Tuning a nanobody against a cytidyltransferase-like domain

This site posed the problem of covering greasy and charged side chains at once. Aromatic and aliphatic groups lay among acids and lysines, and burying a charge without a partner is usually costly. The target was a cytidyltransferase-like domain-containing protein from Pseudomonadota, and the binder was a nanobody. All structures and binding effects here were computed, not measured.

Target: MKKVITYGTFDLFHFGHLEILRRAKKLGEYLVVAISTDKFNEIKDKKCVYPFEHRINIVEAIKYVDEVIPENNWNQKRHDILKNEIDIFTMGNDWEGKFNDLTDICDVIYLPRTPNISATKIKLINNPLSKIRSFDEH

Starting nanobody: EVQLVESGGGLVQAGGSLGLSCSASGLTISSYHMGWYRQAPGKQREFVARILRNGGTYYADTVKGRFTISRDNAKNTVYLQMNSLKPEDTAVYYCSSSNPYGNEYWGQGTLVTVSS

A model of the two together, with the target as the first chain:
Amino acid sequence: MKKVITYGTFDLFHFGHLEILRRAKKLGEYLVVAISTDKFNEIKDKKCVYPFEHRINIVEAIKYVDEVIPENNWNQKRHDILKNEIDIFTMGNDWEGKFNDLTDICDVIYLPRTPNISATKIKLINNPLSKIRSFDEH
Amino acid sequence: EVQLVESGGGLVQAGGSLGLSCSASGLTISSYHMGWYRQAPGKQREFVARILRNGGTYYADTVKGRFTISRDNAKNTVYLQMNSLKPEDTAVYYCSSSNPYGNEYWGQGTLVTVSS
Repeated sequence: MKKVITYGTFDLFHFGHLEILRRAKKLGEYLVVAISTDKFNEIKDKKCVYPFEHRINIVEAIKYVDEVIPENNWNQKRHDILKNEIDIFTMGNDWEGKFNDLTDICDVIYLPRTPNISATKIKLINNPLSKIRSFDEH
Repeated sequence: EVQLVESGGGLVQAGGSLGLSCSASGLTISSYHMGWYRQAPGKQREFVARILRNGGTYYADTVKGRFTISRDNAKNTVYLQMNSLKPEDTAVYYCSSSNPYGNEYWGQGTLVTVSS
């Protein structure tokens, strides 16, 4: 069973969050999502609109998500990967290269912000949906 | 004072079947992801089966089609039915619980020995 993990705050859940979760799930069969706790966000000098409990319940209800775990600190990613027997670590490509130190224990994949549709000669209008710039940061 | 208590371990011949139980107290199993792990002598503890709080079930590739995890929420008990047992299934089997808030509990384990 291929297990995938991704990390985020997932405050004010929006289409960009849904897309990253959908694409992360497609990399494997089991998706673990680590969600930043309110205490960890305070350390990061971030304040969420939704408390941790609400963010958990929203994300756990997404059909692509199999399991949710808390993110309490910067250093837990190696532990999470080993403990949960993760095959693939993935983040949005805004993080490109930032987690390459994890390649010794799993595959690391950075996901594009917009799916590339191979448009063979169709002029695609720039995505009319406003891209939400805030993927949750670590 | 959360307790997970495994039972049903013992000696069984290869090709045989065995049912394990995990009785929980101090927590409600329907609010937790429940699971089974095992540890053979000289090896690391490994995943066997999991039942998520939404009812989804998952298995290690080495046990797929042979083992079945289930739960009885009214009895607050999780089960592992093990069929077509192999000597490689010999291990101490542990019941586990976790939730999205980071609470995690383990049982003391029950020994399963599969003779050839």

Numbering runs sequentially along each chain, not by an antibody scheme. Each design was built on, and compared with, the best one so far, the incumbent.

1. G56K replaced a CDR2 glycine that had no stable contact with the target. Predicted binding was improved, and this became the incumbent. Lys56 found no stable partner in this model either, so the contacts did not explain the gain.

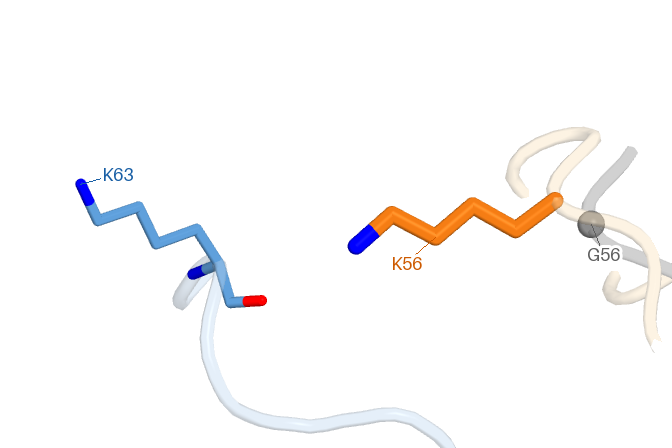
G56K near target Lys63, with the old residue in gray, the new one in orange and target residues in blue. Throughout, dashed lines are the polar contacts of just the one model drawn; the text counts only contacts that most of the models share.

2. S98L changed a CDR3 serine that grazed target Glu67. The design ranked far worse and was dropped. No reliable pose emerged, perhaps because a branched hydrocarbon fitted poorly beside a carboxylate.

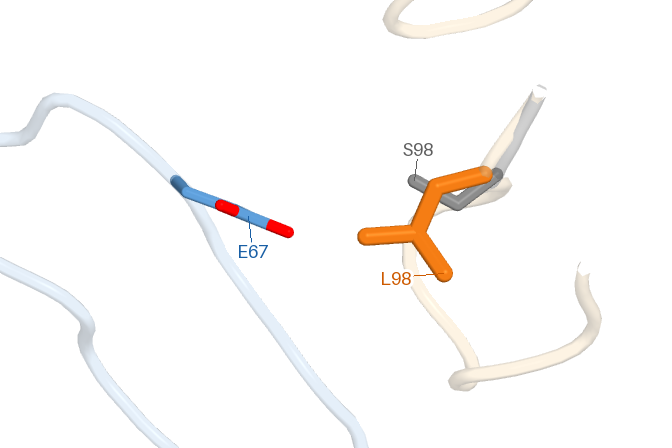
S98L laid onto the earlier design's pose, beside target Glu67.

3. H33N altered a CDR1 histidine that lay against target Glu67. The modelled interaction got stronger, and the mutation was kept. Asn33 only brushed Glu67, while binder Leu52 rested on target Tyr30, as it had in the starting model. The smaller side chain may have eased crowding around the acid.

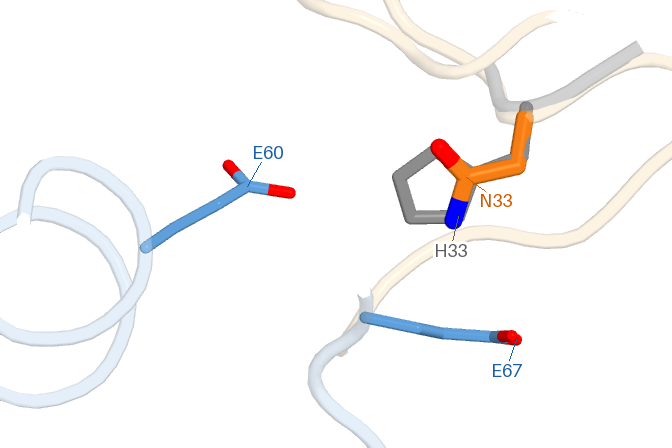
H33N with target Glu60 and Glu67.

4. N99Q+Y101F changed two CDR3 residues: Asn99 lightly touched target Val68, and Tyr101 sat against target Phe52 and Ile56. The pair was predicted to weaken binding sharply and was discarded. Without a trustworthy pose, the longer amide and the missing hydroxyl both remained suspects.

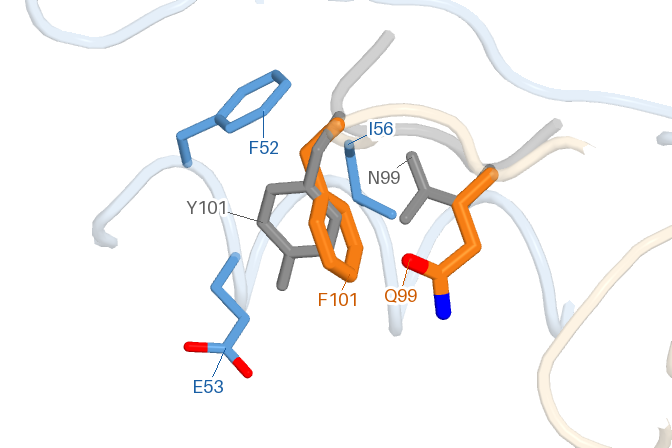
Y101F and N99Q with target Phe52, Glu53 and Ile56.

5. K56H+E104Q replaced two charged residues. In the incumbent, Lys56 now formed a salt bridge with target Asp66, close to the like charge of target Lys25, and Glu104 in CDR3 paired with target Lys83. Predicted binding was greatly reduced, so the incumbent stayed. His56 had no lasting contact, and Gln104 made only a hydrogen bond to Lys83. Losing two salt bridges was the likely cause, though their shares could not be separated.

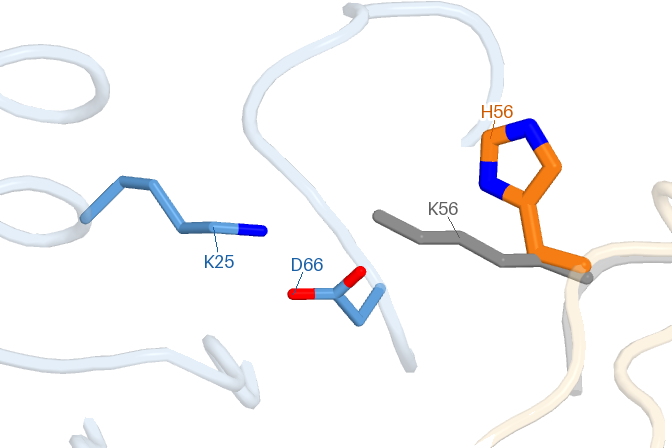
K56H with target Lys25 and Asp66.

6. E104R reversed the charge of the binder residue paired with target Lys83. This ranked much worse and was rejected. Arg104 lay against Lys83, and binder Arg50 came near target Lys3, another like charge. Trading attraction for repulsion at Lys83 probably drove the loss.

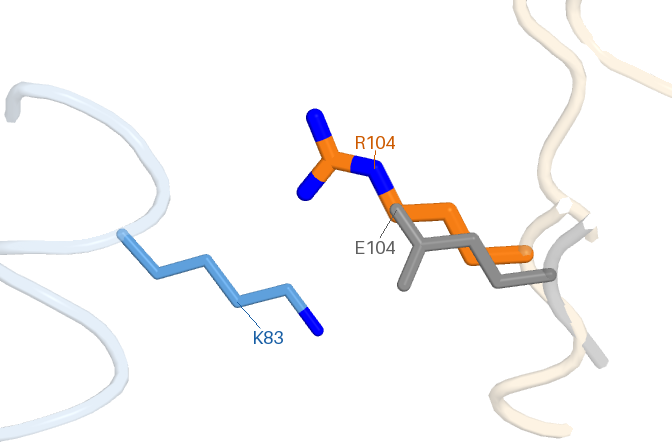
E104R beside target Lys83.

7. Y58W+P100K changed one residue each in CDR2 and CDR3. Tyr58 contacted target Met1, Tyr30 and Asp66, hydrogen bonding to the last, and Pro100 covered target Ile56 and Val68. The modelled interaction got weaker, and neither mutation was kept. Trp58 retained the packing and reached target Glu29 but lost the hydrogen bond. Lys100 held both hydrophobic contacts, adding a hydrogen bond to target Asn57 and a salt bridge to target Glu60. Binder Tyr101 left Ile56 to pack against and hydrogen bond with target Glu53, and binder Leu52 lost Tyr30. The new polar contacts apparently did not repay what was disturbed.

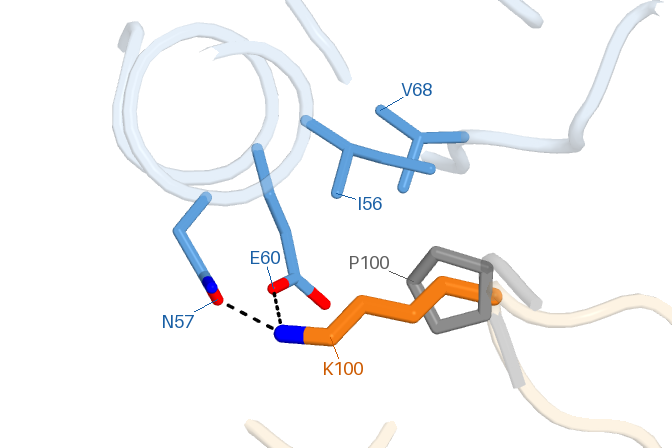
P100K with target Ile56, Asn57, Glu60 and Val68.

8. Y58K+E104Y replaced the tyrosine lying on target Met1, Tyr30 and Asp66 and the acid bridging to target Lys83. Predicted binding fell steeply, and the design was set aside. It gave no dependable pose. Removing an aromatic ring and a salt bridge together may have left too little to hold the nanobody in place.

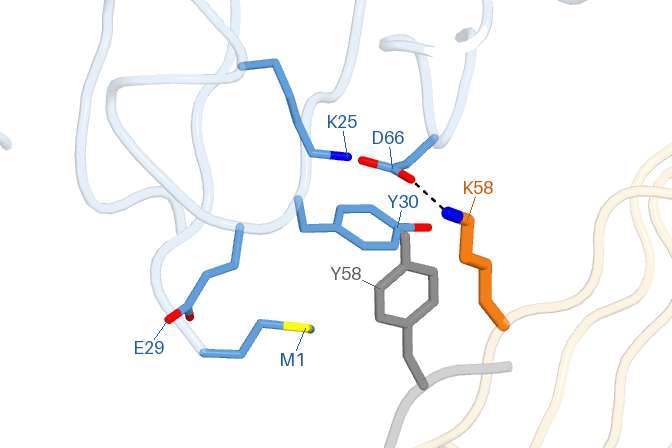
Y58K with target Met1, Lys25, Glu29, Tyr30 and Asp66.

9. L52Y+Y101N enlarged the CDR2 leucine touching target Tyr30 and Asp66 and shrank the tyrosine touching target Phe52 and Ile56. The result ranked far below the incumbent, which stayed. The binding pose was uncertain. Crowding by Tyr52 or poorer hydrophobic cover from Asn101 could each have contributed.

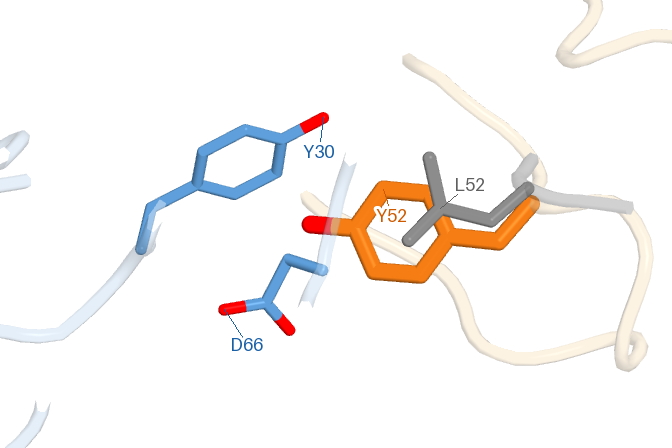
L52Y superimposed on the earlier design's pose, with target Tyr30 and Asp66.

10. L52G removed that leucine's side chain from target Tyr30 and Asp66. Predicted binding was essentially unchanged, and the incumbent kept its leucine. Gly52 made no persistent contact, binder Lys56 gained a hydrogen bond to the backbone of target Lys63, and binder Arg50 approached the like charge of target Lys3. Either the leucine contributed little or the new bond offset its loss.

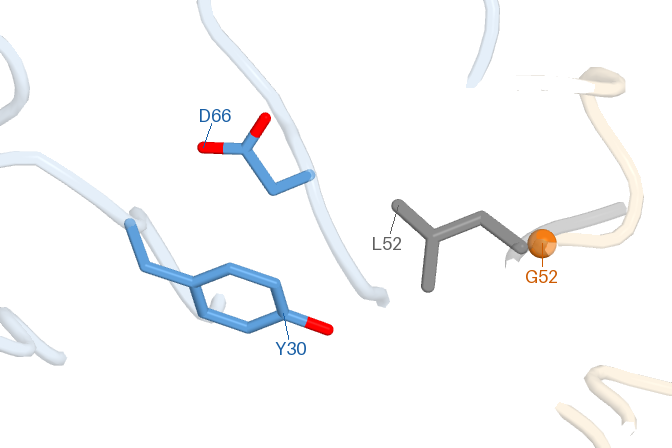
L52G with target Tyr30 and Asp66.

11. Y58R+Y101F changed both interface tyrosines, the first on target Met1, Tyr30 and Asp66, the second on target Phe52 and Ile56. The modelled interaction got much weaker, so both tyrosines were retained. No convincing pose was found. Y101F had also appeared in design 4, which cast suspicion on it, but it was never tested alone.

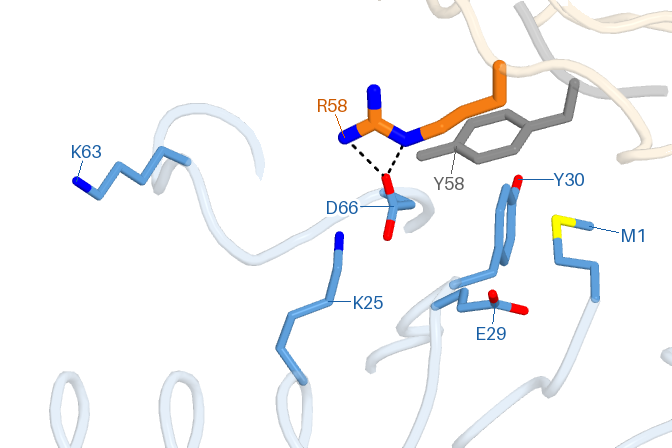
Y58R with target Met1, Lys25, Glu29, Tyr30, Lys63 and Asp66.

12. S98N returned to the serine at the edge of target Glu67. The design ranked about level with the incumbent and was not carried forward. Asn98 hydrogen bonded to Glu67, a bond that may only have repaid the cost of displacing water. Set beside S98L, this suggested that the position suited small polar residues.

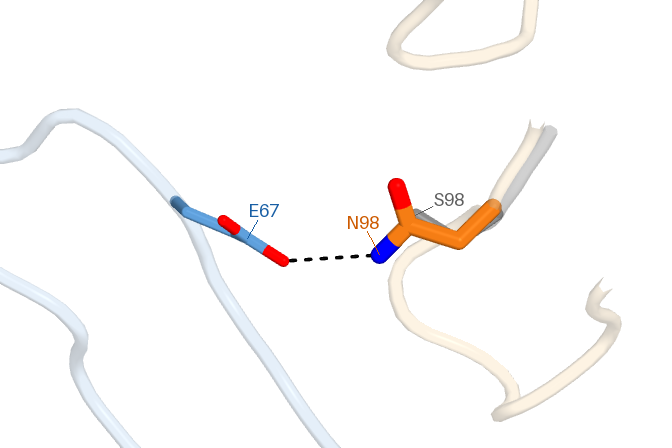
S98N beside target Glu67.

13. R53S+Y101H replaced a CDR2 arginine that packed and formed a salt bridge with target Glu60, along with the tyrosine on target Phe52 and Ile56. Together they were predicted to weaken binding severely and were dropped. Ser53 scarcely reached Glu60, whereas His101 kept both packing contacts and hydrogen bonded to target Glu53. The lost salt bridge seemed the likelier cause, although the histidine could not be cleared.

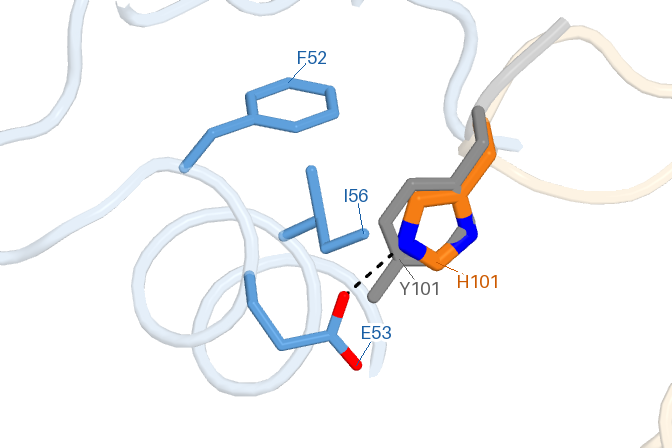
Y101H with target Phe52, Glu53 and Ile56.

14. I29V+N54S trimmed residues in CDR1 and CDR2, neither in regular contact with the target. Predicted binding was improved, making this the incumbent. The new residues also stayed out of contact, but binder Lys56 gained a hydrogen bond to the backbone of target Lys63 and no longer sat near target Lys25. A subtle loop adjustment may have helped, though neither mutation could be credited alone.

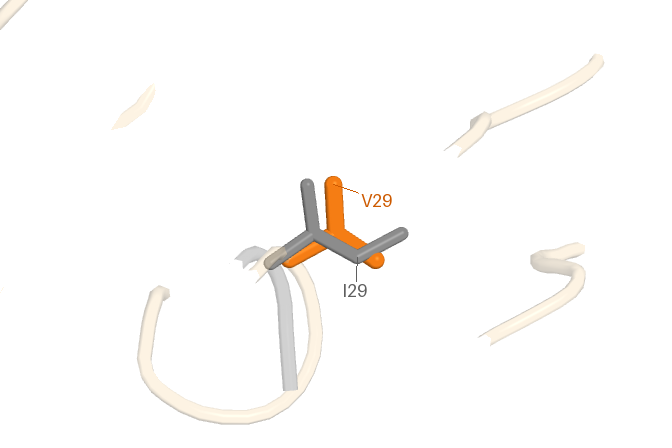
I29V, with no target residue close enough to be drawn.

15. P100Y put an aromatic residue in place of the proline on target Ile56 and Val68. It ranked far worse and was not adopted. No credible pose remained. Tyrosine may have been too bulky, or CDR3 may have needed proline's rigidity.

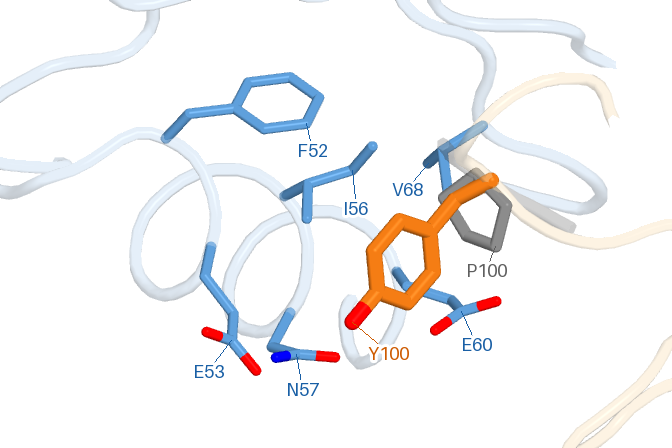
P100Y with target Phe52, Glu53, Ile56, Asn57, Glu60 and Val68.

The best overall was design 14, carrying I29V+H33N+N54S+G56K. It ranked far better than the start, and its interface was predicted with confidence.

Final nanobody: EVQLVESGGGLVQAGGSLGLSCSASGLTVSSYNMGWYRQAPGKQREFVARILRSGKTYYADTVKGRFTISRDNAKNTVYLQMNSLKPEDTAVYYCSSSNPYGNEYWGQGTLVTVSS

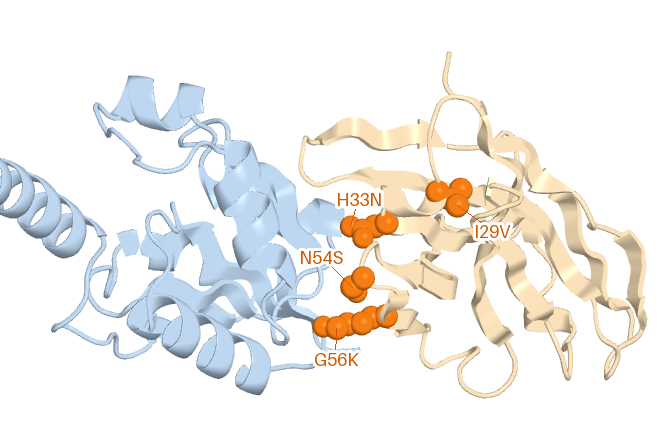
The final complex, with the target in pale blue, the binder in pale orange and side chains that differ from the start as orange spheres.

The predictions favored a binder that matched the target's charges: Arg50 with target Glu67, Arg53 with target Glu60, Lys56 with target Asp66 and Glu104 with target Lys83. Of these, the acid at 104 had the most direct support, while Arg50 was never varied. For packing, they favored compact Pro100 on target Ile56 and Val68, Tyr101 on target Phe52 and Ile56, and Tyr58 on target Met1 and Tyr30 with a hydrogen bond to Asp66. Every design that changed either tyrosine ranked worse, though always with a second mutation present.

Near target Glu67, the models preferred small polar side chains at binder positions 33 and 98, while binder Leu52 appeared dispensable. The changes they disfavored most clearly were a positive charge facing target Lys83, leucine at binder position 98 and a large ring at binder position 100.